Designing a minibinder against a bacterial histidine kinase

How does a small protein cover an oily patch that has charged and polar groups all around it? Hydrocarbon side chains gain by leaving water, while charged ones pay for it unless they find a partner. That is the problem posed by our target, a histidine kinase from Alphaproteobacteria, or possibly one domain of it. Its largely helical site sets phenylalanine, isoleucine and leucine beside lysine, glutamine and acidic residues.

Here is the target: MSDKKELDVNAMPPSATELRQEVKKRESEEAKKQAKAKSVQEQKIADFAEDFLKNHVGEADILAVRRAVAAAVENGKFEAMVYTFSSDLCSDSGRAINSGDKSWPDTLQGKAKEFYDRYQKFGKPQGFRLKAMIISFPNGMPGDVGFFLNWGSDLGS

And here is the starting design, a minibinder of 93 residues: SEEEKKEERKELIKFGNKILAKLGKYPEVSKELLEEVKKLFKEVVKMISEEKFQALKGFVKVMKKFAEQEEGQSLLLKKFLEVLKKLAKEAAQ

Predicted starting complex, target first:
């Protein structure tokens, strides 16, 4: 036996004013979402351009590497990520790095190339090894590259 | 070879101009700024060293991804102008 009531036909329906206010509220909420998304996008553009405009390894980058290594050592690790950049900045869009091709250093350009050159000059003679890896895959495609310094005994031989 | 390098620069100009044309479809993008960027881009690509050219090629590839988004087109164009001005200044020593 059903005991479900029929709809209450005496319930006050929303007024036209209430419906107009609800539409305006939804438009305002959508505008806020779009403004937030725009701000995030513009910050990404600004950060990208600023990184390119610097174009070289500076004192701050060197200090960041030292801090990353020191933190890794403090945590008992033998490896630290010391630099990241977009794979699209590689001459082959990150293909050699992604496939583990030994020629991957030849694909480096700009600041990433300078990082690698400084590793070759200063890091390698001190026993460090440098590894490059794709660290993100947005939409399944190679994204950022990470450089990792390694000082463990069983990786570089 | 010098011929391959010249062709590569022509290809980058074509590629970049397609991106600029896409940006020009947005009403918030200044037509005057767009023309300034197009002119300077062509000049910069022709004058910069091979090292700077490879760096600019990478920048333009990433810029394409930003240009495909619905937001930030005017800012992207302004930032591209800043990059081109810096490269032109460095090429002039």
């Amino acid at each position: 036996m059903s005991d479900k009531k029929e709809l209450d036909v005496n319930a006050m329906p929303p007024s036209a004013t209430e419906l107009r206010q609800e539409v305006k509220k939804r438009e305002s909420e959508e505008a806020k979402k779009q403004a937030k998304a725009k701000s995030v996008q513009e910050q990404k553009i600004a950060d990208f351009a600023e990184d390119f405009l610097k174009n070289h390894v500076g004192e701050a980058d060197i200090l960041a590497v030292r801090r990353a290594v020191a933190a890794a050592v403090e945590n008992g690790k033998f490896e630290a990520m010391v630099y990241t950049f977009s794979s699209d900045l590689c001459s082959d869009s990150g293909r050699a790095i992604n496939s583990g091709d030994k020629s991957w250093p030849d694909t480096l350009q700009g600041k990433a190339k300078e990082f690698y050159d400084r590793y070759q000059k200063f890091g390698k003679p001190q026993g460090f090894r440098l590894k490059a890896m794709i660290i993100s895959f947005p939409n399944g495609m190679p994204g950022d590259v990470g450089f990792f310094l390694n000082w463990g005994s069983d990786l570089g031989s | 070879s010098e011929e391959e390098k010249k062709e590569e620069r022509k290809e980058l100009i074509k590629f970049g101009n397609k991106i600029l044309a896409k940006l020009g479809k947005y009403p918030e993008v200044s037509k005057e700024l767009l023309e300034e960027v197009k002119k300077l881009f062509k000049e910069v690509v022709k004058m910069i060293s091979e090292e700077k050219f490879q760096a600019l090629k990478g920048f333009v590839k990433v810029m394409k991804k930003f240009a495909e988004q619905e937001e930030g087109q005017s800012l992207l164009l302004k930032k591209f102008l800043e990059v081109l001005k810096k490269l032109a200044k460095e090429a002039a020593q």

All structures and outcomes here are computed rather than measured, with each swap judged by how a structure prediction model scores the interface.

The binder meets the target with its third and fourth helices and the loop between them. Each step alters the working design, meaning the best one so far, and is compared with it.

What happens with G58I, which gives a glycine in the binder's third helix a branched side chain? The variant is inferior by the score. G58 only grazes the target's D88 and L89, and with isoleucine there the model cannot place the binder with confidence. There may be too little room for added bulk, though without a reliable pose that remains an inference. Glycine stays.

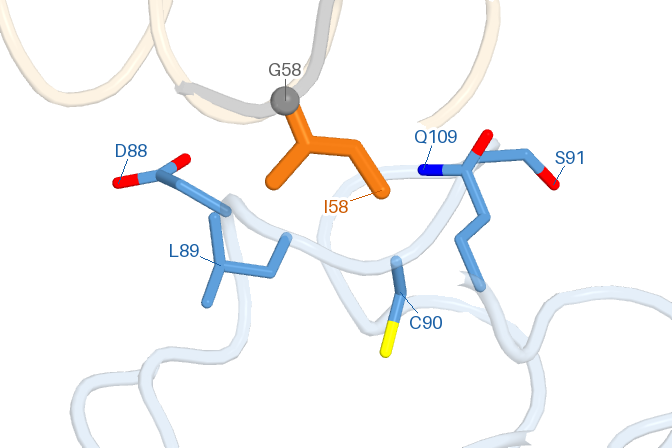
G58I is laid onto the earlier design's pose, with the old side chain in gray, the new one in orange, and target residues including D88, L89 and Q109 in blue. These views use one predicted model apiece and draw its polar contacts as dashes; the text counts only contacts that most of the models share.

How about F59H/V83P, one swap in each of the two contacting helices? This pair is predicted to be very harmful. The binder's F59 rests against the target's F48 and F52, and its V83 against the target's F52 and L53, but the variant has no dependable pose. Histidine makes an oily contact more polar, and proline removes a backbone hydrogen bond from a helix. Either could be responsible.

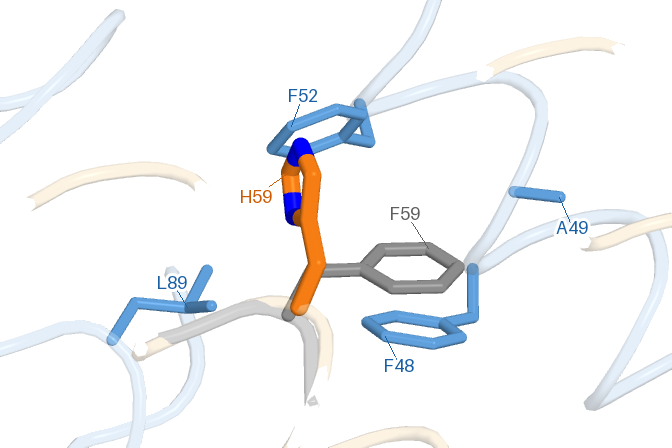
F59H is overlaid on the earlier pose beside target residues F48, A49, F52 and L89.

What would you expect from L56V/L75K, which replaces a leucine in each of those helices? By the score, it is far inferior. The binder's L56 only brushes target F52, whereas its L75 lies against target E42 and I45. You might imagine lysine pairing with that glutamate, but no convincing complex emerges. A charge beside the target's I45 may be costly, and valine is less comfortable in a helix than leucine; this step cannot separate the two effects.

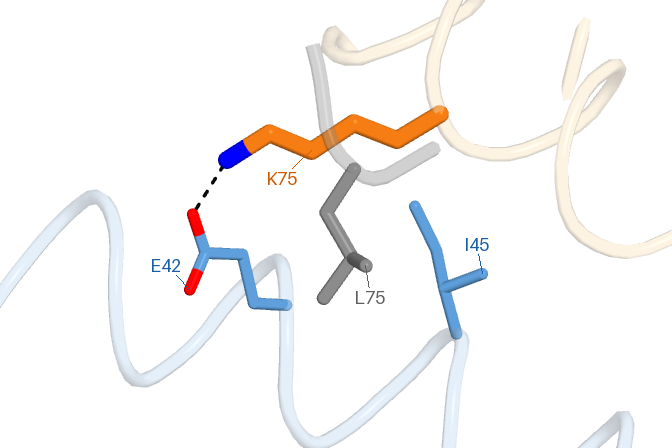
L75K is shown with the target's E42 and I45.

Suppose the swaps are F59H/K79D, the second reversing a charge in the fourth helix: what then? The prediction is again one of great harm, and the binder's placement becomes uncertain. In the working design, K79 lies over the target's A46 and A49, presumably using the hydrocarbon stretch of its side chain. Aspartate is too short to imitate that. Yet the binder also loses the phenylalanine that meets target F48 and F52, so we cannot blame aspartate alone.

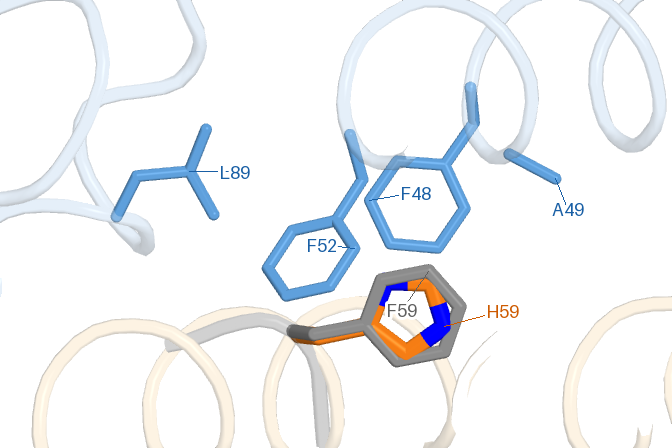
F59H is superimposed on the earlier pose, with F48, A49, F52 and L89 of the target drawn.

Where does L75R/V83L leave us, with both swaps in the fourth helix? It leaves us with a far inferior design by the score. The binder's contacts from L75 to target E42 and I45, and from V83 to target F52 and L53, give way to an arrangement the model cannot settle. Leucine keeps position 83 oily, so the charged arginine is the more natural suspect, although a larger hydrophobe can also fit poorly.

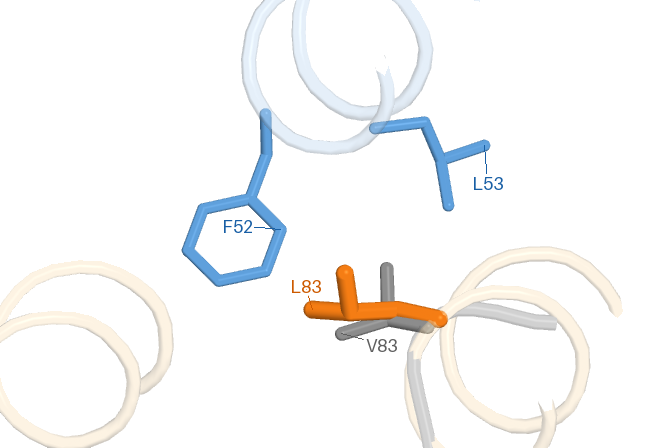
V83L is laid onto the earlier pose next to the target's F52 and L53.

What if two side chains shrink, as in F59V/E71A? That is predicted to be harmful, and no trustworthy pose results. Valine is hydrophobic, but probably cannot span the target's F48 and F52 as a ring does. Alanine, meanwhile, trims the binder's loop residue that touches target K38 and Q41. Both swaps remove contact surface, and their shares of the loss are unknown.

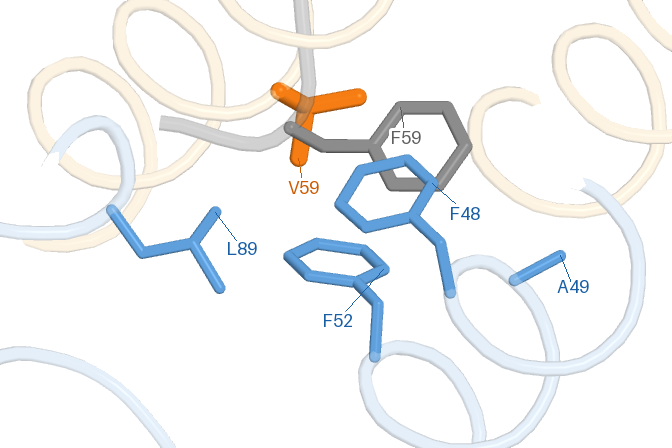
F59V appears among target residues F48, A49, F52 and L89.

And F59Y by itself, which adds a hydroxyl to the ring? The swap is predicted to be harmless, with no clear gain. Tyrosine keeps the contacts with the target's F48 and F52 and also reaches its A49. Set beside the histidine and valine variants, this suggests that a six-membered aromatic ring suits the position, though those variants carry second swaps. The working design keeps F59.

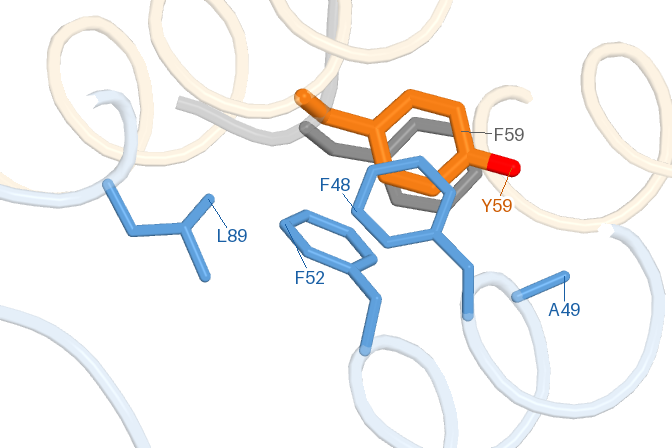
F59Y is drawn with the target's F48, A49, F52 and L89.

How does L56N/E71D fare, with an amide in the third helix and a shorter acid in the loop? It comes out far inferior by the score, and the model finds no firm way to dock it. The binder's L56 makes so little contact with target F52 that this hardly explains the loss, but it may support the binder's own fold. Aspartate could also fall short of target K38 and Q41, which glutamate reaches.

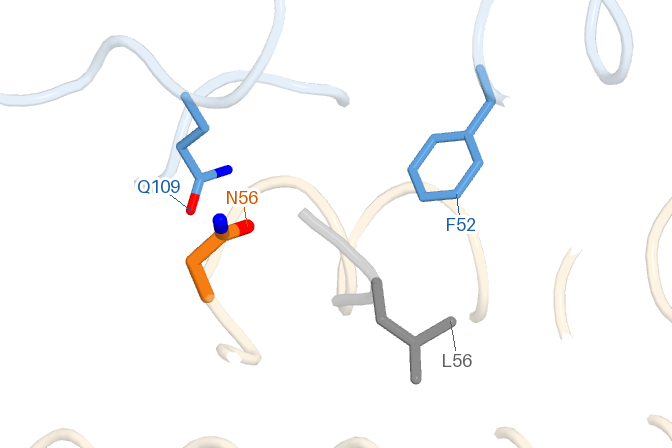
L56N is overlaid on the earlier pose near target F52 and Q109.

What do you make of K52P, in the binder's third helix? It is predicted to be severely harmful. This lysine has no consistent contact with the target, yet the variant cannot be placed reliably. The likely explanation lies in the backbone: proline can bend or break a helix, and this helix carries much of the binding surface. Our working design is still the starting sequence.

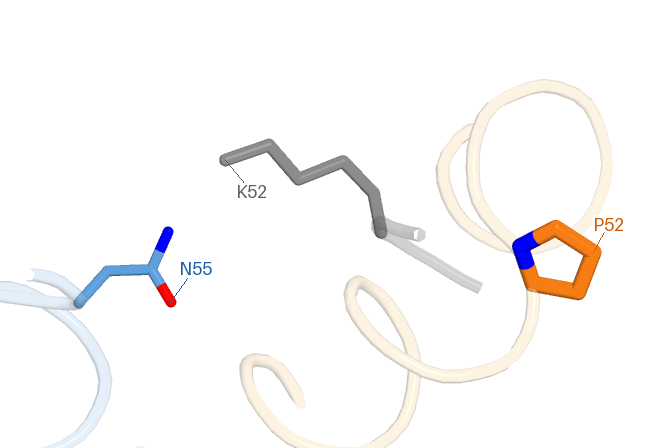
K52P is set onto the earlier pose with the target's N55.

What follows from Q54R/A55L, two neighboring swaps in that same helix? The result is far superior by the score. The binder's Q54 scarcely reaches target Q109, whereas R54 forms a hydrogen bond to it. The binder's A55 touches target F52, and L55 keeps that contact while adding Q109. Longer side chains seem to extend the interface from the aromatic patch to a neighboring loop of the target. Neither swap can claim the gain alone, and both enter the working design.

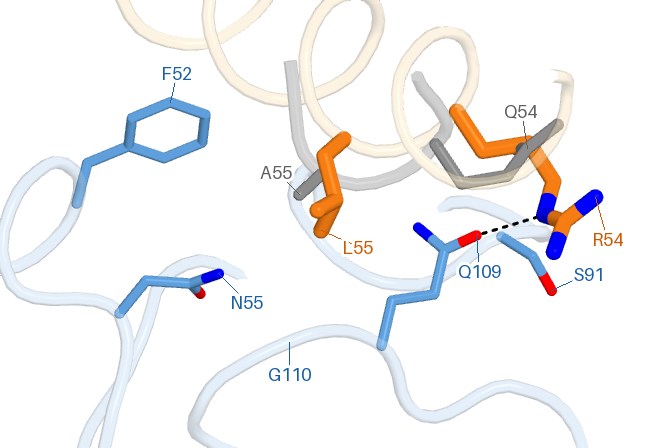
Q54R and A55L are shown with target residues including F52, N55 and Q109.

From this new base, what does E71S do in the binder's loop? It is predicted to make little difference. Serine still touches the target's K38 but gives up its Q41. Since removing the negative charge costs so little, attraction to that lysine is probably not a major part of the interface. The swap is not carried forward.

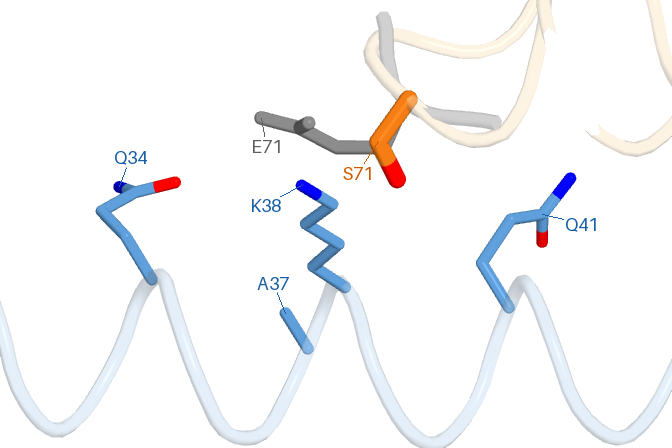
E71S is pictured beside the target's Q34, A37, K38 and Q41.

What about L55Q, which trades the new leucine for a polar side chain of similar size? The two designs are about level by the score. Glutamine stays against target F52 and loses the contact with target Q109. So the earlier gain does not appear to require leucine specifically. It might come from the binder's R54, or from having something longer than alanine at position 55. L55 remains in the working design.

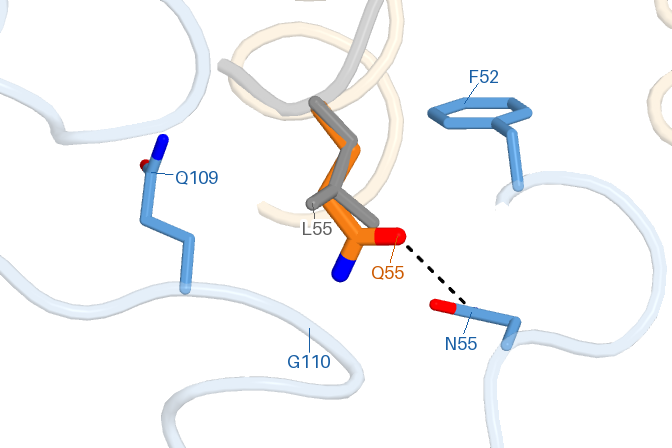
L55Q is shown alongside F52, N55, Q109 and G110 of the target.

How would E71Y turn out, with an aromatic ring in the loop? This swap is predicted to be helpful, and it joins the working design. Tyrosine retains the contacts with the target's K38 and Q41 and adds its A37; elsewhere, the binder's V62 picks up a contact with target D88. A broad ring can lie across an alanine methyl and the hydrocarbon stems of polar residues. Added surface would explain why tyrosine helps where serine changes little.

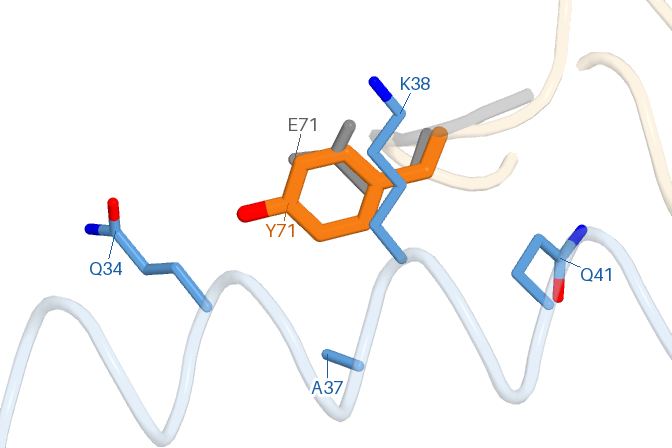
E71Y is drawn against target residues Q34, A37, K38 and Q41.

And what of Q69F, another ring in the same loop? It is predicted to be neutral. Phenylalanine touches target Q41 just as glutamine does, finding no further partner. The binder's E82 does gain a contact with target L53, but with no evident benefit. Q69 is kept.

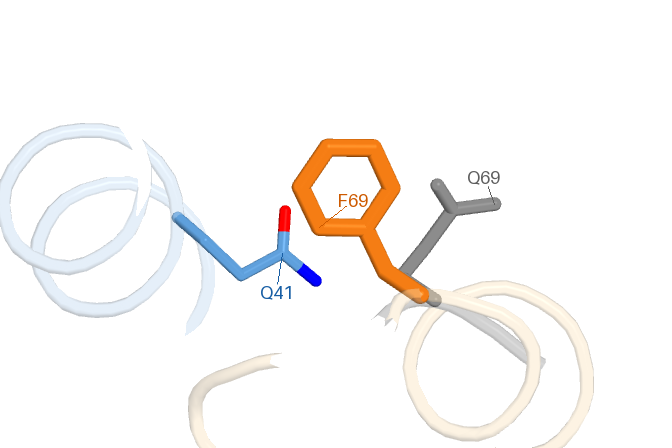
Q69F appears with the target's Q41.

What does L76K, in the fourth helix, do to the design? It makes it far inferior by the score. The binder's L76 sits against target I45, one branched hydrocarbon on another, and with lysine the model loses confidence in the pose. Because this swap stands alone, we can assign the loss to it. Burying a charge is the plausible cost, whether at the interface or within the binder's own fold.

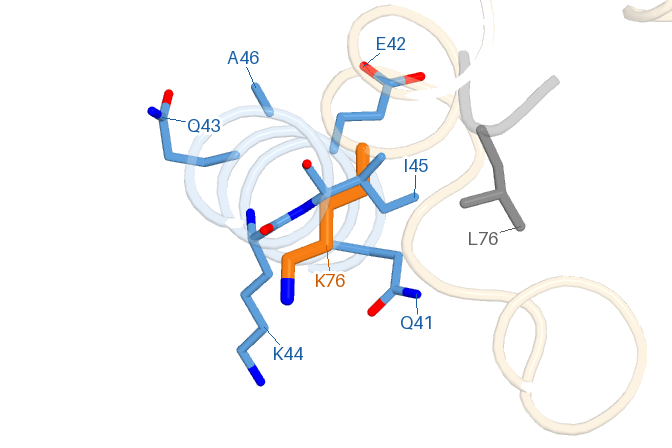
L76K is laid onto the earlier pose beside the target stretch from Q41 to A46, including I45.

How should we expect G72R/K79S to behave, enlarging a loop residue while shortening a helical one? The pair is predicted to do great harm, and yields no reliable complex. The binder's G72 just skims target E42 and I45, and its K79 lies on target A49. Arginine may crowd the site or disturb a turn that relies on glycine's flexibility, while serine lacks lysine's reach. The cause could be either or both.

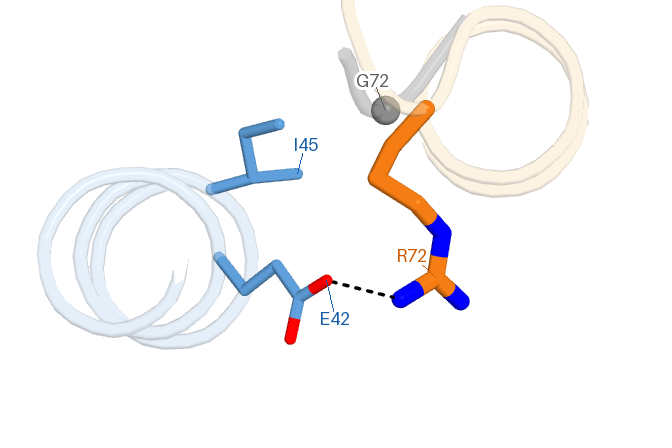
G72R is shown near E42 and I45 of the target.

What comes of L75N, which keeps roughly the shape of leucine but makes it polar? By the score, the variant is far inferior. Leucine's packing against target E42 and I45 is replaced by no well-defined arrangement. This single swap also informs the earlier paired ones: lysine, arginine and now uncharged asparagine at binder position 75 all accompany large losses. The simplest inference is that the target's I45 needs a nonpolar neighbor there.

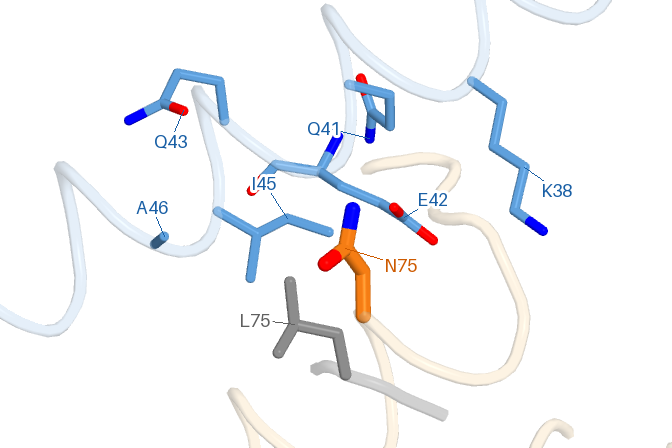
L75N is overlaid on the earlier pose among target residues including E42, I45 and A46.

The best design overall is therefore Q54R/A55L/E71Y, far superior to the start by the score and with a confidently predicted interface. Its sequence is: SEEEKKEERKELIKFGNKILAKLGKYPEVSKELLEEVKKLFKEVVKMISEEKFRLLKGFVKVMKKFAEQEYGQSLLLKKFLEVLKKLAKEAAQ

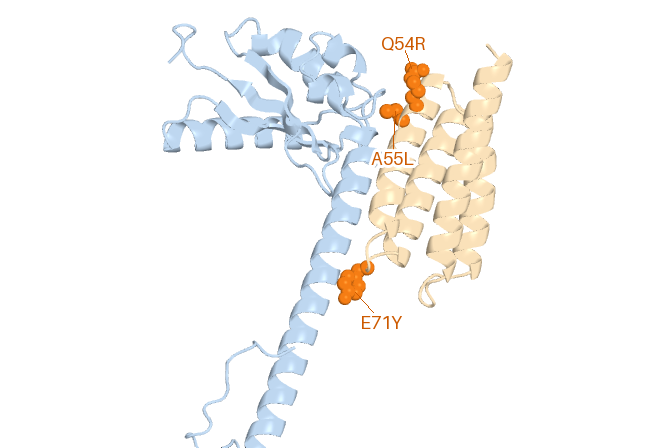
The whole final complex is shown with the target in pale blue, the binder in pale orange, and the side chains that differ from the start as orange spheres.

So what does this target want from a binder? The predictions favor nonpolar cover along the target's I45, F48, F52 and L53. The binder supplies it with F59, V62 and F66 on the third helix and L75, L76 and V83 on the fourth. The evidence is most direct for the leucines at 75 and 76, while position 59 accepts either phenylalanine or tyrosine.

Around that center, the modelled complex uses the binder's lysines: K65 forms a salt bridge with target D88, K61 hydrogen bonds to target S93, K86 hydrogen bonds to the backbone of target L53, and K79 rests on target A49. None of these is tested alone. At the edges, the predictions favor tyrosine at binder position 71 and longer side chains at 54 and 55 together, near target F52 and Q109. Leucine and glutamine serve about equally at 55, and the hydrogen bond from R54 is not among the final design's modelled contacts, so its importance is uncertain.

The predictions argue against polar or charged replacements for the leucines facing the target's I45, against proline in the contacting helices, and against isoleucine's bulk at binder position 58. They also suggest caution at binder positions 56 and 72, which hardly meet the target and are changed only in pairs, but always with a large predicted loss.